# Editing a minibinder against a HicB-like antitoxin

The target is a bacterial protein containing a HicB-like antitoxin domain.

Target sequence: MKKYAIVVERAERNYAAYVPDLPGCVATGVTVEETERHLREAIELHIEGMREDGLEVPDPSSIVDYLEIAGGLL

Starting binder sequence: SVEEIAEKIEEKLKKAEEEEETSGLSPEEREELIQTLEYFYYVIKRRGLKDEGAVRRMIRIAAKIYRDNEVKSEVFEELLQ

Co-folded model of the target and the binder:
């Protein structure tokens, strides 16, 4: 079981998400939960499609993290 | 080409805003389609996804994800033609 990092972005009226290690593997949704459901399916289909096209599937290599920044510093 | 696909996305966005391509969708479903197409355009133009194979795969996957909604699914299939 491989773990791909994902990023979920808040848009004006919905959410979008992408997989840094899989260019073009994206999804949208009305909620974060729906977006992640769509992205999970998109990841599976993206990997399947790359293999059908004879391409090597990139291994997970990205890490997404949070850094705390003091509110008054800036 | 990737540019031709982006042009088709722009055309679909115009039609969806005029409601010609989205007959049979609720207002919510139409808005979701528009937002997805806008995101694909953003990914191509602003994030610079230039690999035509990857762009076509992105769109083909959207058609599969929305397979239970024939109107939405057909929009994505038409982009691949």
């Amino acid at each position: 079981m491989k773990k791909y990092a994902i990023v979920v972005e808040r848009a004006e009226r919905n959410y979008a998400a992408y997989v840094p290690d899989l260019p073009g593997c994206v999804a949208t949704g009305v909620t974060v939960e729906e977006t992640e459901r769509h992205l999970r399916e998109a990841i599976e289909l993206h990997i399947e499609g790359m293999r059908e096209d004879g391409l090597e599937v990139p291994d997970p290599s990205s890490i997404v993290d949070y850094l705390e920044i003091a509110g008054g510093l800036l | 080409s990737v540019e031709e696909i982006a042009e088709k996305i722009e055309e679909k966005l115009k039609k969806a805003e005029e409601e010609e391509e989205t007959s049979g969708l609720s207002p919510e479903e139409r808005e979701e389609l528009i937002q997805t197409l806008e995101y694909f355009y953003y990914v191509i133009k602003r994030r610079g996804l230039k690999d035509e194979g990857a762009v076509r795969r992105m769109i083909r996957i959207a058609a599969k994800i929305y397979r239970d909604n024939e109107v939405k699914s057909e929009v994505f299939e038409e982009l691949l033609q």

All structures and outcomes here are computational predictions, and none is a laboratory measurement.

## I61L

Q: The starting design is the current lead. What happens when I61, in its third helix, becomes leucine?

A: The mutant ranks worse and is dropped. Leucine still rests against target A42 and L45 but loses target H46, as does binder R57. Both side chains are hydrophobic and equal in size, so isoleucine's branching probably fits this surface better.

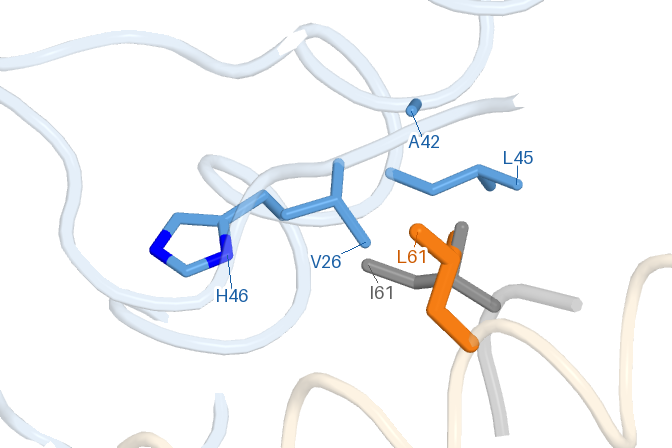
I61L is shown with the old side chain in gray, the new one in orange, and target V26, A42, L45 and H46 in blue. These views use one predicted model apiece and draw its polar contacts as dashes; the text counts only contacts that most of the models share.

## E32D

Q: How does shortening an acid in the binder's second helix, E32D, affect the design?

A: Predicted binding is essentially unchanged, so the current lead stays. Binder E32 lies against target V30, near the like charge of target E34, whereas aspartate only grazes target T28. Lost packing and reduced repulsion may offset each other.

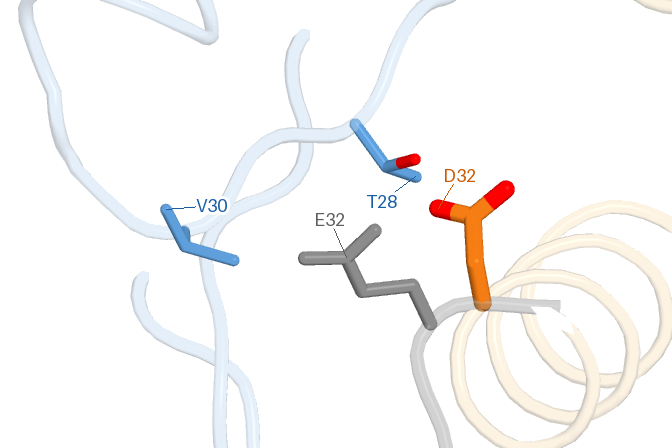
E32D is shown beside target T28 and V30.

## E31M

Q: What does E31M, one position earlier in that helix, do?

A: It ranks about the same and is not kept. Binder E31 packs against target R13 and forms a salt bridge with it, while methionine finds no lasting partner. That charge pair appears to contribute little.

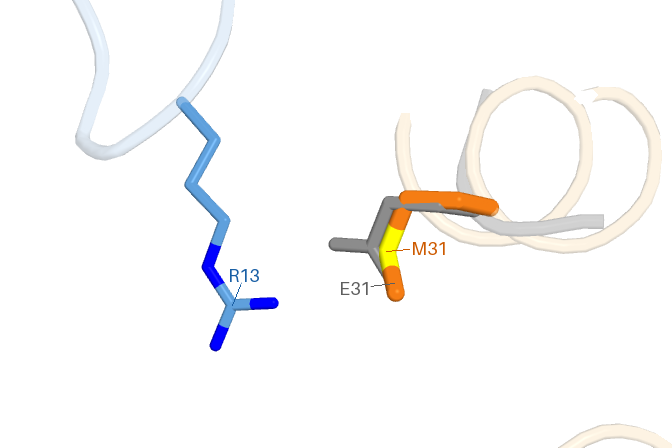
E31M is shown with target R13.

## E31Q and Y39M

Q: How do E31Q and Y39M, both in the second helix, fare together?

A: The mutant is a far poorer predicted binder and is discarded. Binder Q31 touches target R13 without the salt bridge. Binder M39 keeps target A16 and V26 but loses the tyrosine's contact with target T28. Since E31M loses the same bridge harmlessly, the missing aromatic ring is the likelier cause.

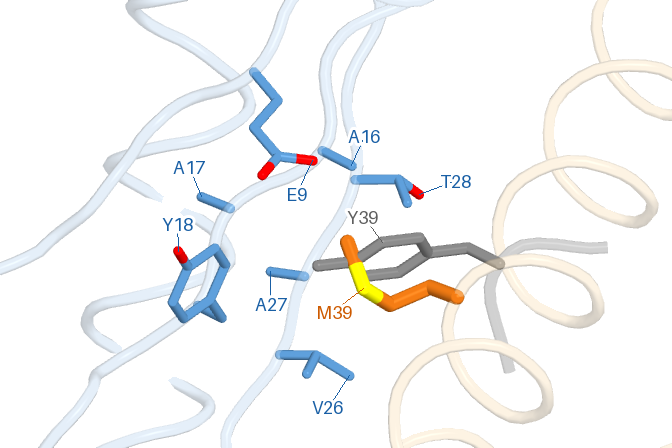
Y39M is shown among target residues including A16, V26 and T28.

## E38D and L49N

Q: What follows from pairing E38D in the second helix with L49N in the loop after it?

A: Predicted binding is sharply reduced, and the current lead stands. The shorter acid loses its salt bridge to target R13. Binder L49 rests on target P23, whereas polar asparagine merely brushes target G24. Either lost reach or lost hydrophobic contact could be responsible.

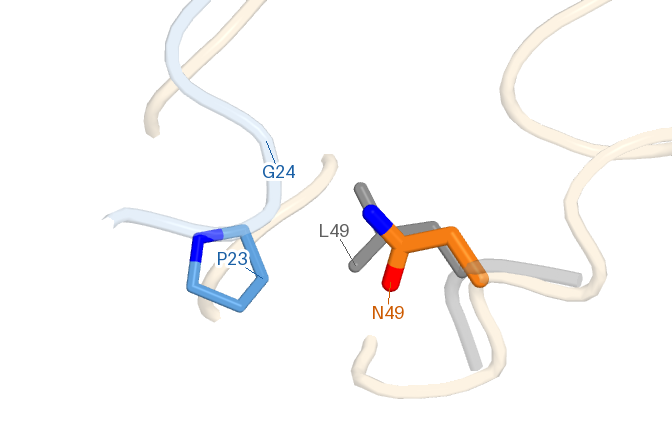
L49N is shown next to target P23 and G24.

## R47N and K64Q

Q: What if the binder trades positive charges in its second and third helices for amides, through R47N and K64Q?

A: The pair is predicted to destabilize the complex greatly and is dropped. Binder R47 forms a salt bridge with target E9 and lies against target Y18, and the short, neutral asparagine does neither. Binder Q64 also retains little of the lysine's packing on target L45, so the blame cannot be assigned to one edit.

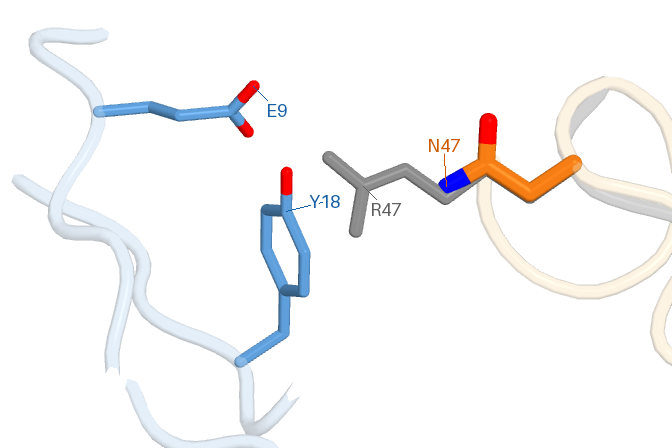
R47N is shown with target E9 and Y18.

## Y39M and K64L

Q: How does Y39M fare with K64L as its partner?

A: This mutant ranks far worse, and neither edit is kept. Binder L64 preserves the contact with target L45, but M39 again loses target T28. Binder Y66 gains hydrogen bonds to that threonine, while binder Q35 and L49 lose contacts. The recurrence of Y39M strengthens the suspicion that tyrosine matters.

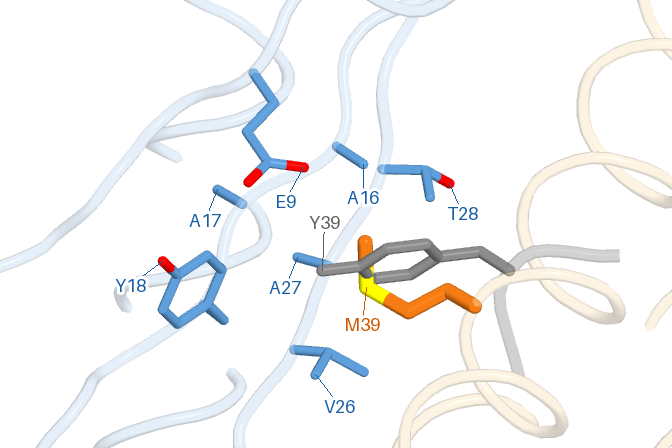
Y39M is shown facing target residues including A16, V26 and T28.

## E32D and R57E

Q: What happens when E32D accompanies R57E, a charge reversal in the third helix?

A: Predicted binding falls steeply, leaving the current lead in place. The mutant cannot be positioned reliably, so its contacts are unknown. Binder R57 lies against target H46 and M50 and pairs with target D53, which glutamate would probably repel. E32D alone is neutral, which points to R57E.

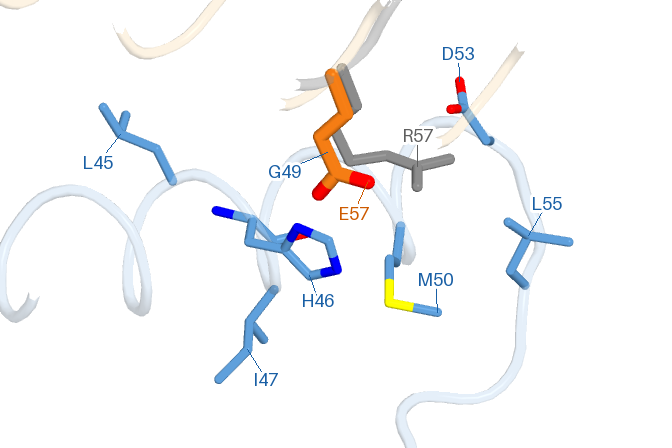
R57E is laid onto the earlier design's pose, near target H46, M50 and D53.

## Y39W and K64L

Q: How does a larger ring, Y39W, do alongside K64L?

A: It ranks far worse, and the pair is discarded. Tryptophan keeps target A16 and V26 and reaches target E9 and Y18, but gives up target T28. Binder L64 still meets target L45. The site may favor tyrosine's particular shape over aromatic bulk.

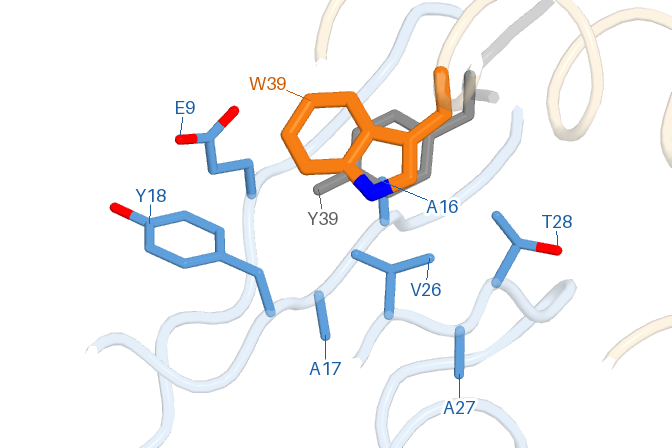
Y39W is shown with target residues including E9, Y18, V26 and T28.

## R60H and Y66N

Q: What is the effect of R60H and Y66N, both in the third helix?

A: Predicted binding is about level, and the current lead is retained. Binder R60 only skims target D53, while Y66 leans on target H38. Neither replacement holds a contact, suggesting that these interactions are dispensable in this design.

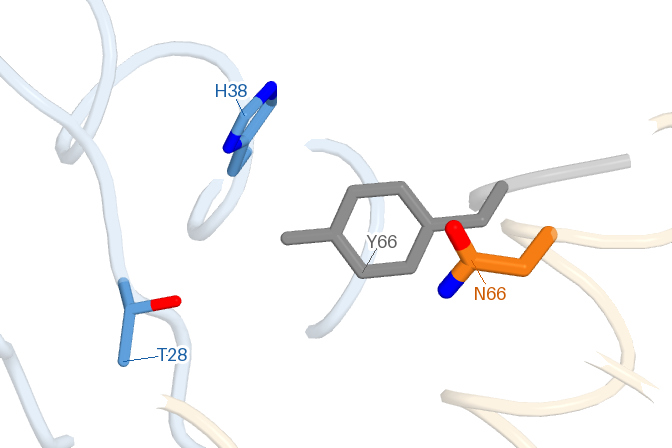
Y66N is shown near target T28 and H38.

## V43T and K64L

Q: What does K64L do when combined with V43T in the second helix?

A: The mutant ranks better and becomes the current lead. Binder position 43 scarcely meets target V26 before or after. Leucine replaces lysine against target L45, plausibly a better hydrophobic match, and binder Y39 gains a hydrogen bond to target E9 and packing on target A17. Neither edit is tested alone, so the gain belongs to the pair.

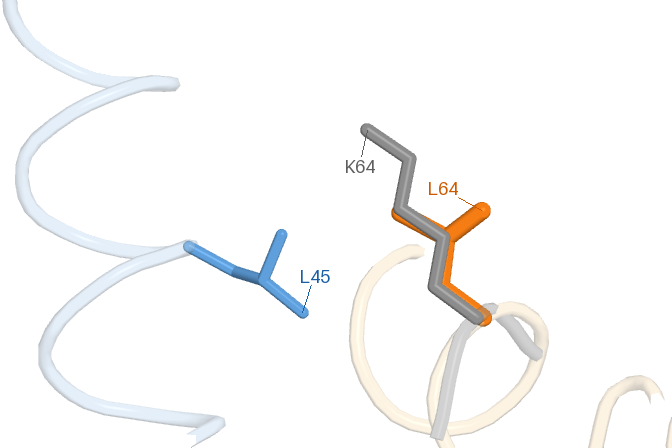
K64L is shown against target L45.

## S1G

Q: How does S1G, at the binder's N-terminus, compare?

A: The ranking hardly moves, so serine stays. Neither residue engages the target. Elsewhere, binder R60 gains a salt bridge to target D53 and binder E32 leaves target V30, with no evident net effect.

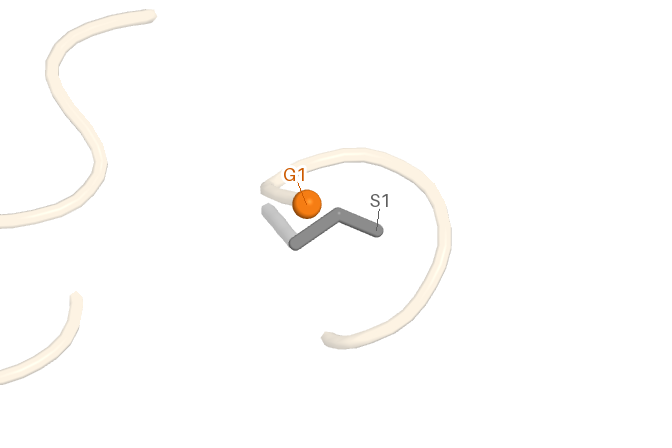
S1G is shown with no target residue near enough to draw.

## R57K and M58Q

Q: What comes of the neighboring third-helix edits R57K and M58Q?

A: The result is a much poorer predicted binder, which is dropped. No trustworthy bound arrangement emerges. Lysine keeps the charge but may not reproduce arginine's fit against target H46, G49, M50 and D53. Glutamine puts a polar group where binder M58 covers target G24 and V26. Either could be costly.

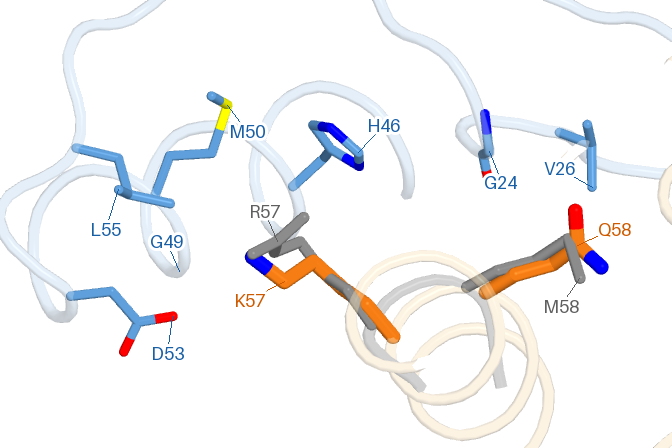
R57K and M58Q are shown with target residues including G24, V26, H46 and D53.

## E31D and R47L

Q: How does the design respond to E31D and R47L, toward opposite ends of the second helix?

A: Predicted binding is greatly reduced, and both edits are set aside. Binder D31 keeps the salt bridge to target R13, but L47 loses the arginine's hold on target E9 and Y18. Binder Y39 also slips off target T28. Given the earlier tolerance at position 31, R47L is the likelier cause.

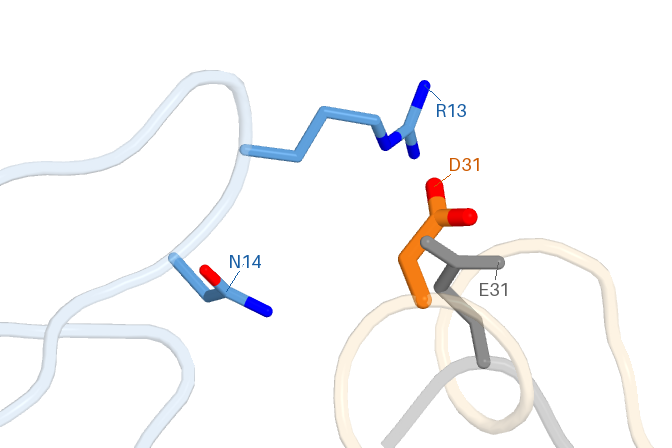
E31D is shown beside target R13 and N14.

## Y39W and R47K

Q: What if Y39W and R47K change both side chains while keeping one aromatic and the other positive?

A: The mutant ranks far below the current lead and is rejected. Its placement is too uncertain to read contacts from. Binder Y39 and R47 both bond to target E9 in the current lead, so removing the hydroxyl and guanidinium groups together may undo that arrangement.

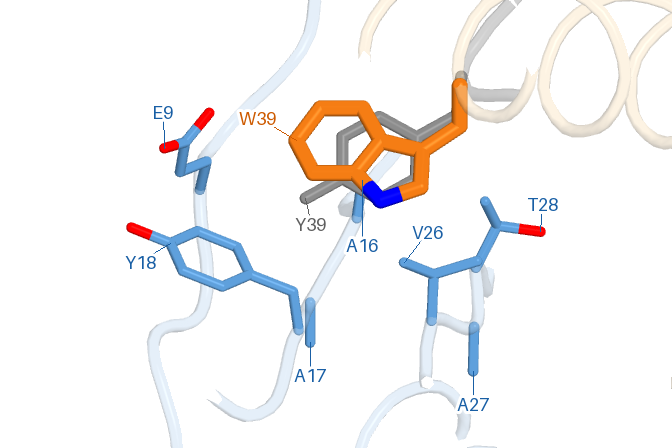
Y39W is shown among target residues including E9, A16, Y18 and V26.

## E32Q and G53K

Q: What happens when E32Q removes a negative charge from the second helix and G53K adds a positive one to the third?

A: Predicted binding is improved, and both edits enter the current lead. Binder Q32 still touches target V30, binder K53 lightly brushes target D53, and binder L49 gains target G24. A less negative binder may suit this acidic target, though the contacts do not show which edit helps.

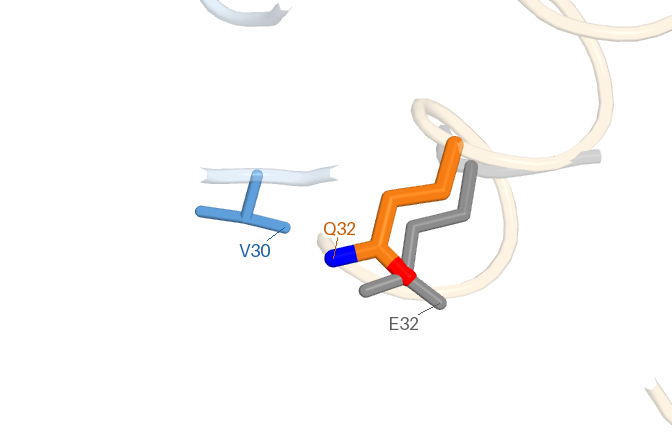
E32Q is shown next to target V30.

## A62N

Q: What does placing an amide in the third helix, A62N, do?

A: The edit is predicted to stabilize the complex and is carried forward. Alanine has no persistent contact, whereas asparagine hydrogen-bonds to the backbone of target V26. Binder Y66 also gains a bond to the backbone of target T28. Satisfying backbone groups along this target strand probably explains the gain.

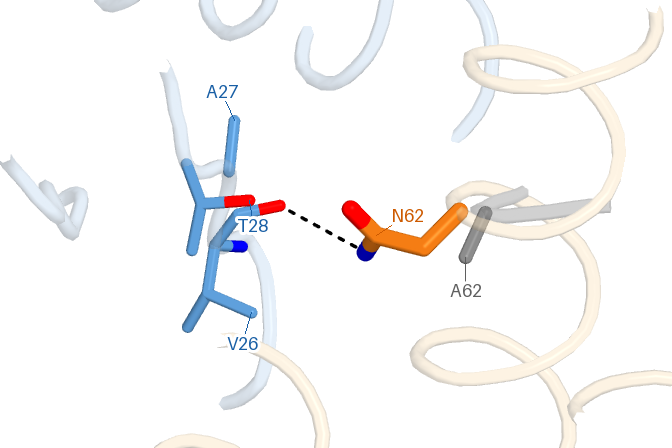
A62N is shown alongside target V26, A27 and T28.

## Q35T and L49K

Q: How do Q35T in the second helix and L49K in the loop fare?

A: They rank far worse and are not adopted. Binder Q35 packs against target N14 and T28 and bonds to the backbone of target Y15, while the shorter threonine bonds to target N14 instead. Lysine largely abandons target P23 and G24, and binder R47 loses its salt bridge to target E9. Any of these losses could contribute.

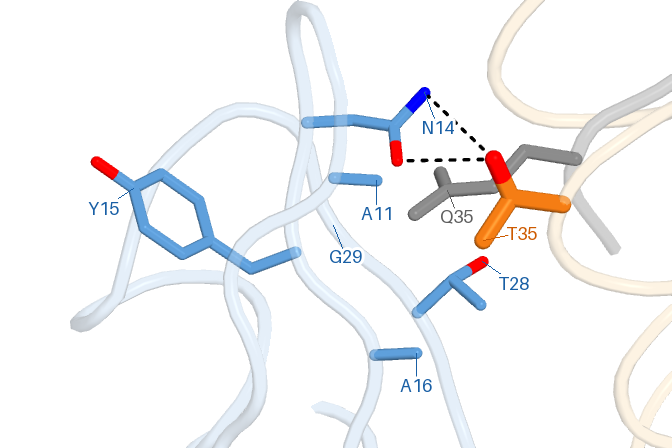
Q35T is shown with target residues including N14, Y15 and T28.

## N62F

Q: What happens when N62F exchanges the binder's amide for an aromatic ring?

A: Predicted binding is reduced, so asparagine stays. Phenylalanine lies against target V26 and A27, but its side chain cannot hydrogen-bond. Binder Y66 loses its bond to the target backbone, and binder T36 and F40 lose packing. The ring's new contacts apparently fail to compensate.

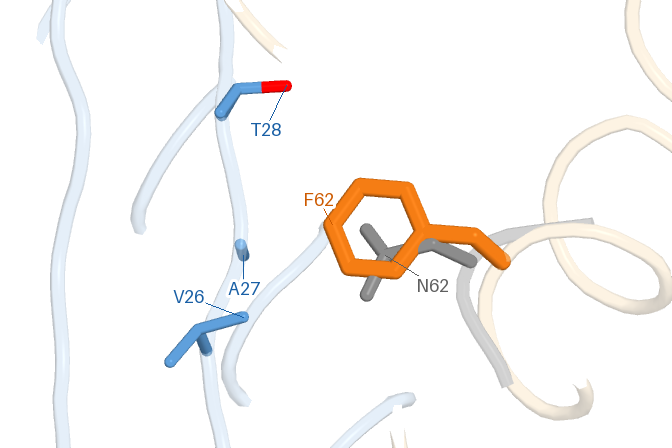
N62F is shown beside target V26, A27 and T28.

## The design with E32Q, V43T, G53K, A62N and K64L

The best design overall carries these five edits and ranks far better than the start, with a confidently predicted interface.

Final binder sequence: SVEEIAEKIEEKLKKAEEEEETSGLSPEEREQLIQTLEYFYYTIKRRGLKDEKAVRRMIRINALIYRDNEVKSEVFEELLQ

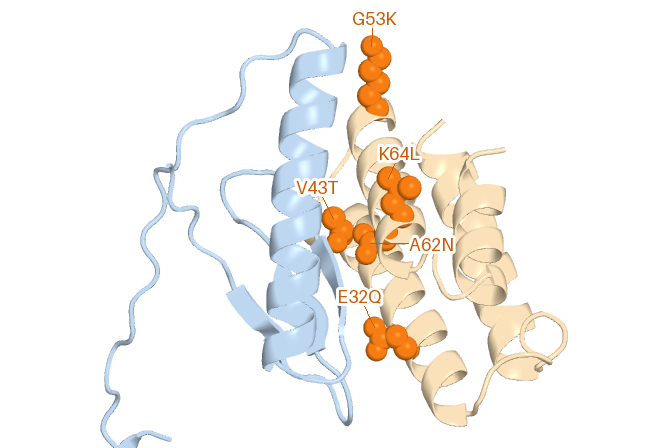
The whole final complex is shown with the target in pale blue, the binder in pale orange, and side chains that differ from the start as orange spheres.

## What this target wants from a binder

On the binder's second helix, the predictions favor tyrosine at 39, spanning target A16, V26 and T28, and arginine at 47, meeting target E9 and Y18. Glutamine at 35 reaches the target backbone, and leucine at 49 in the following loop covers target P23. These preferences are inferred from paired edits.

On the third helix, single edits support isoleucine at 61, against target A42, L45 and H46, and asparagine at 62, bonded to the backbone of target V26. Paired edits suggest arginine at 57 opposite target D53 and nonpolar methionine at 58. The predictions also favor binder L64 together with T43, and Q32 together with K53. Binder positions 1, 31, 60 and 66 tolerate at least one substitution, although Y66 is tested before it acquires its hydrogen bonds.

The predictions argue against an acid at binder position 57, polar replacements at 49 or 58, shorter side chains at 47, methionine or tryptophan at 39, and a bulky ring in place of the amide at 62. Even leucine for isoleucine at 61 is disfavored, so this target appears to reward side-chain shape as well as chemical class.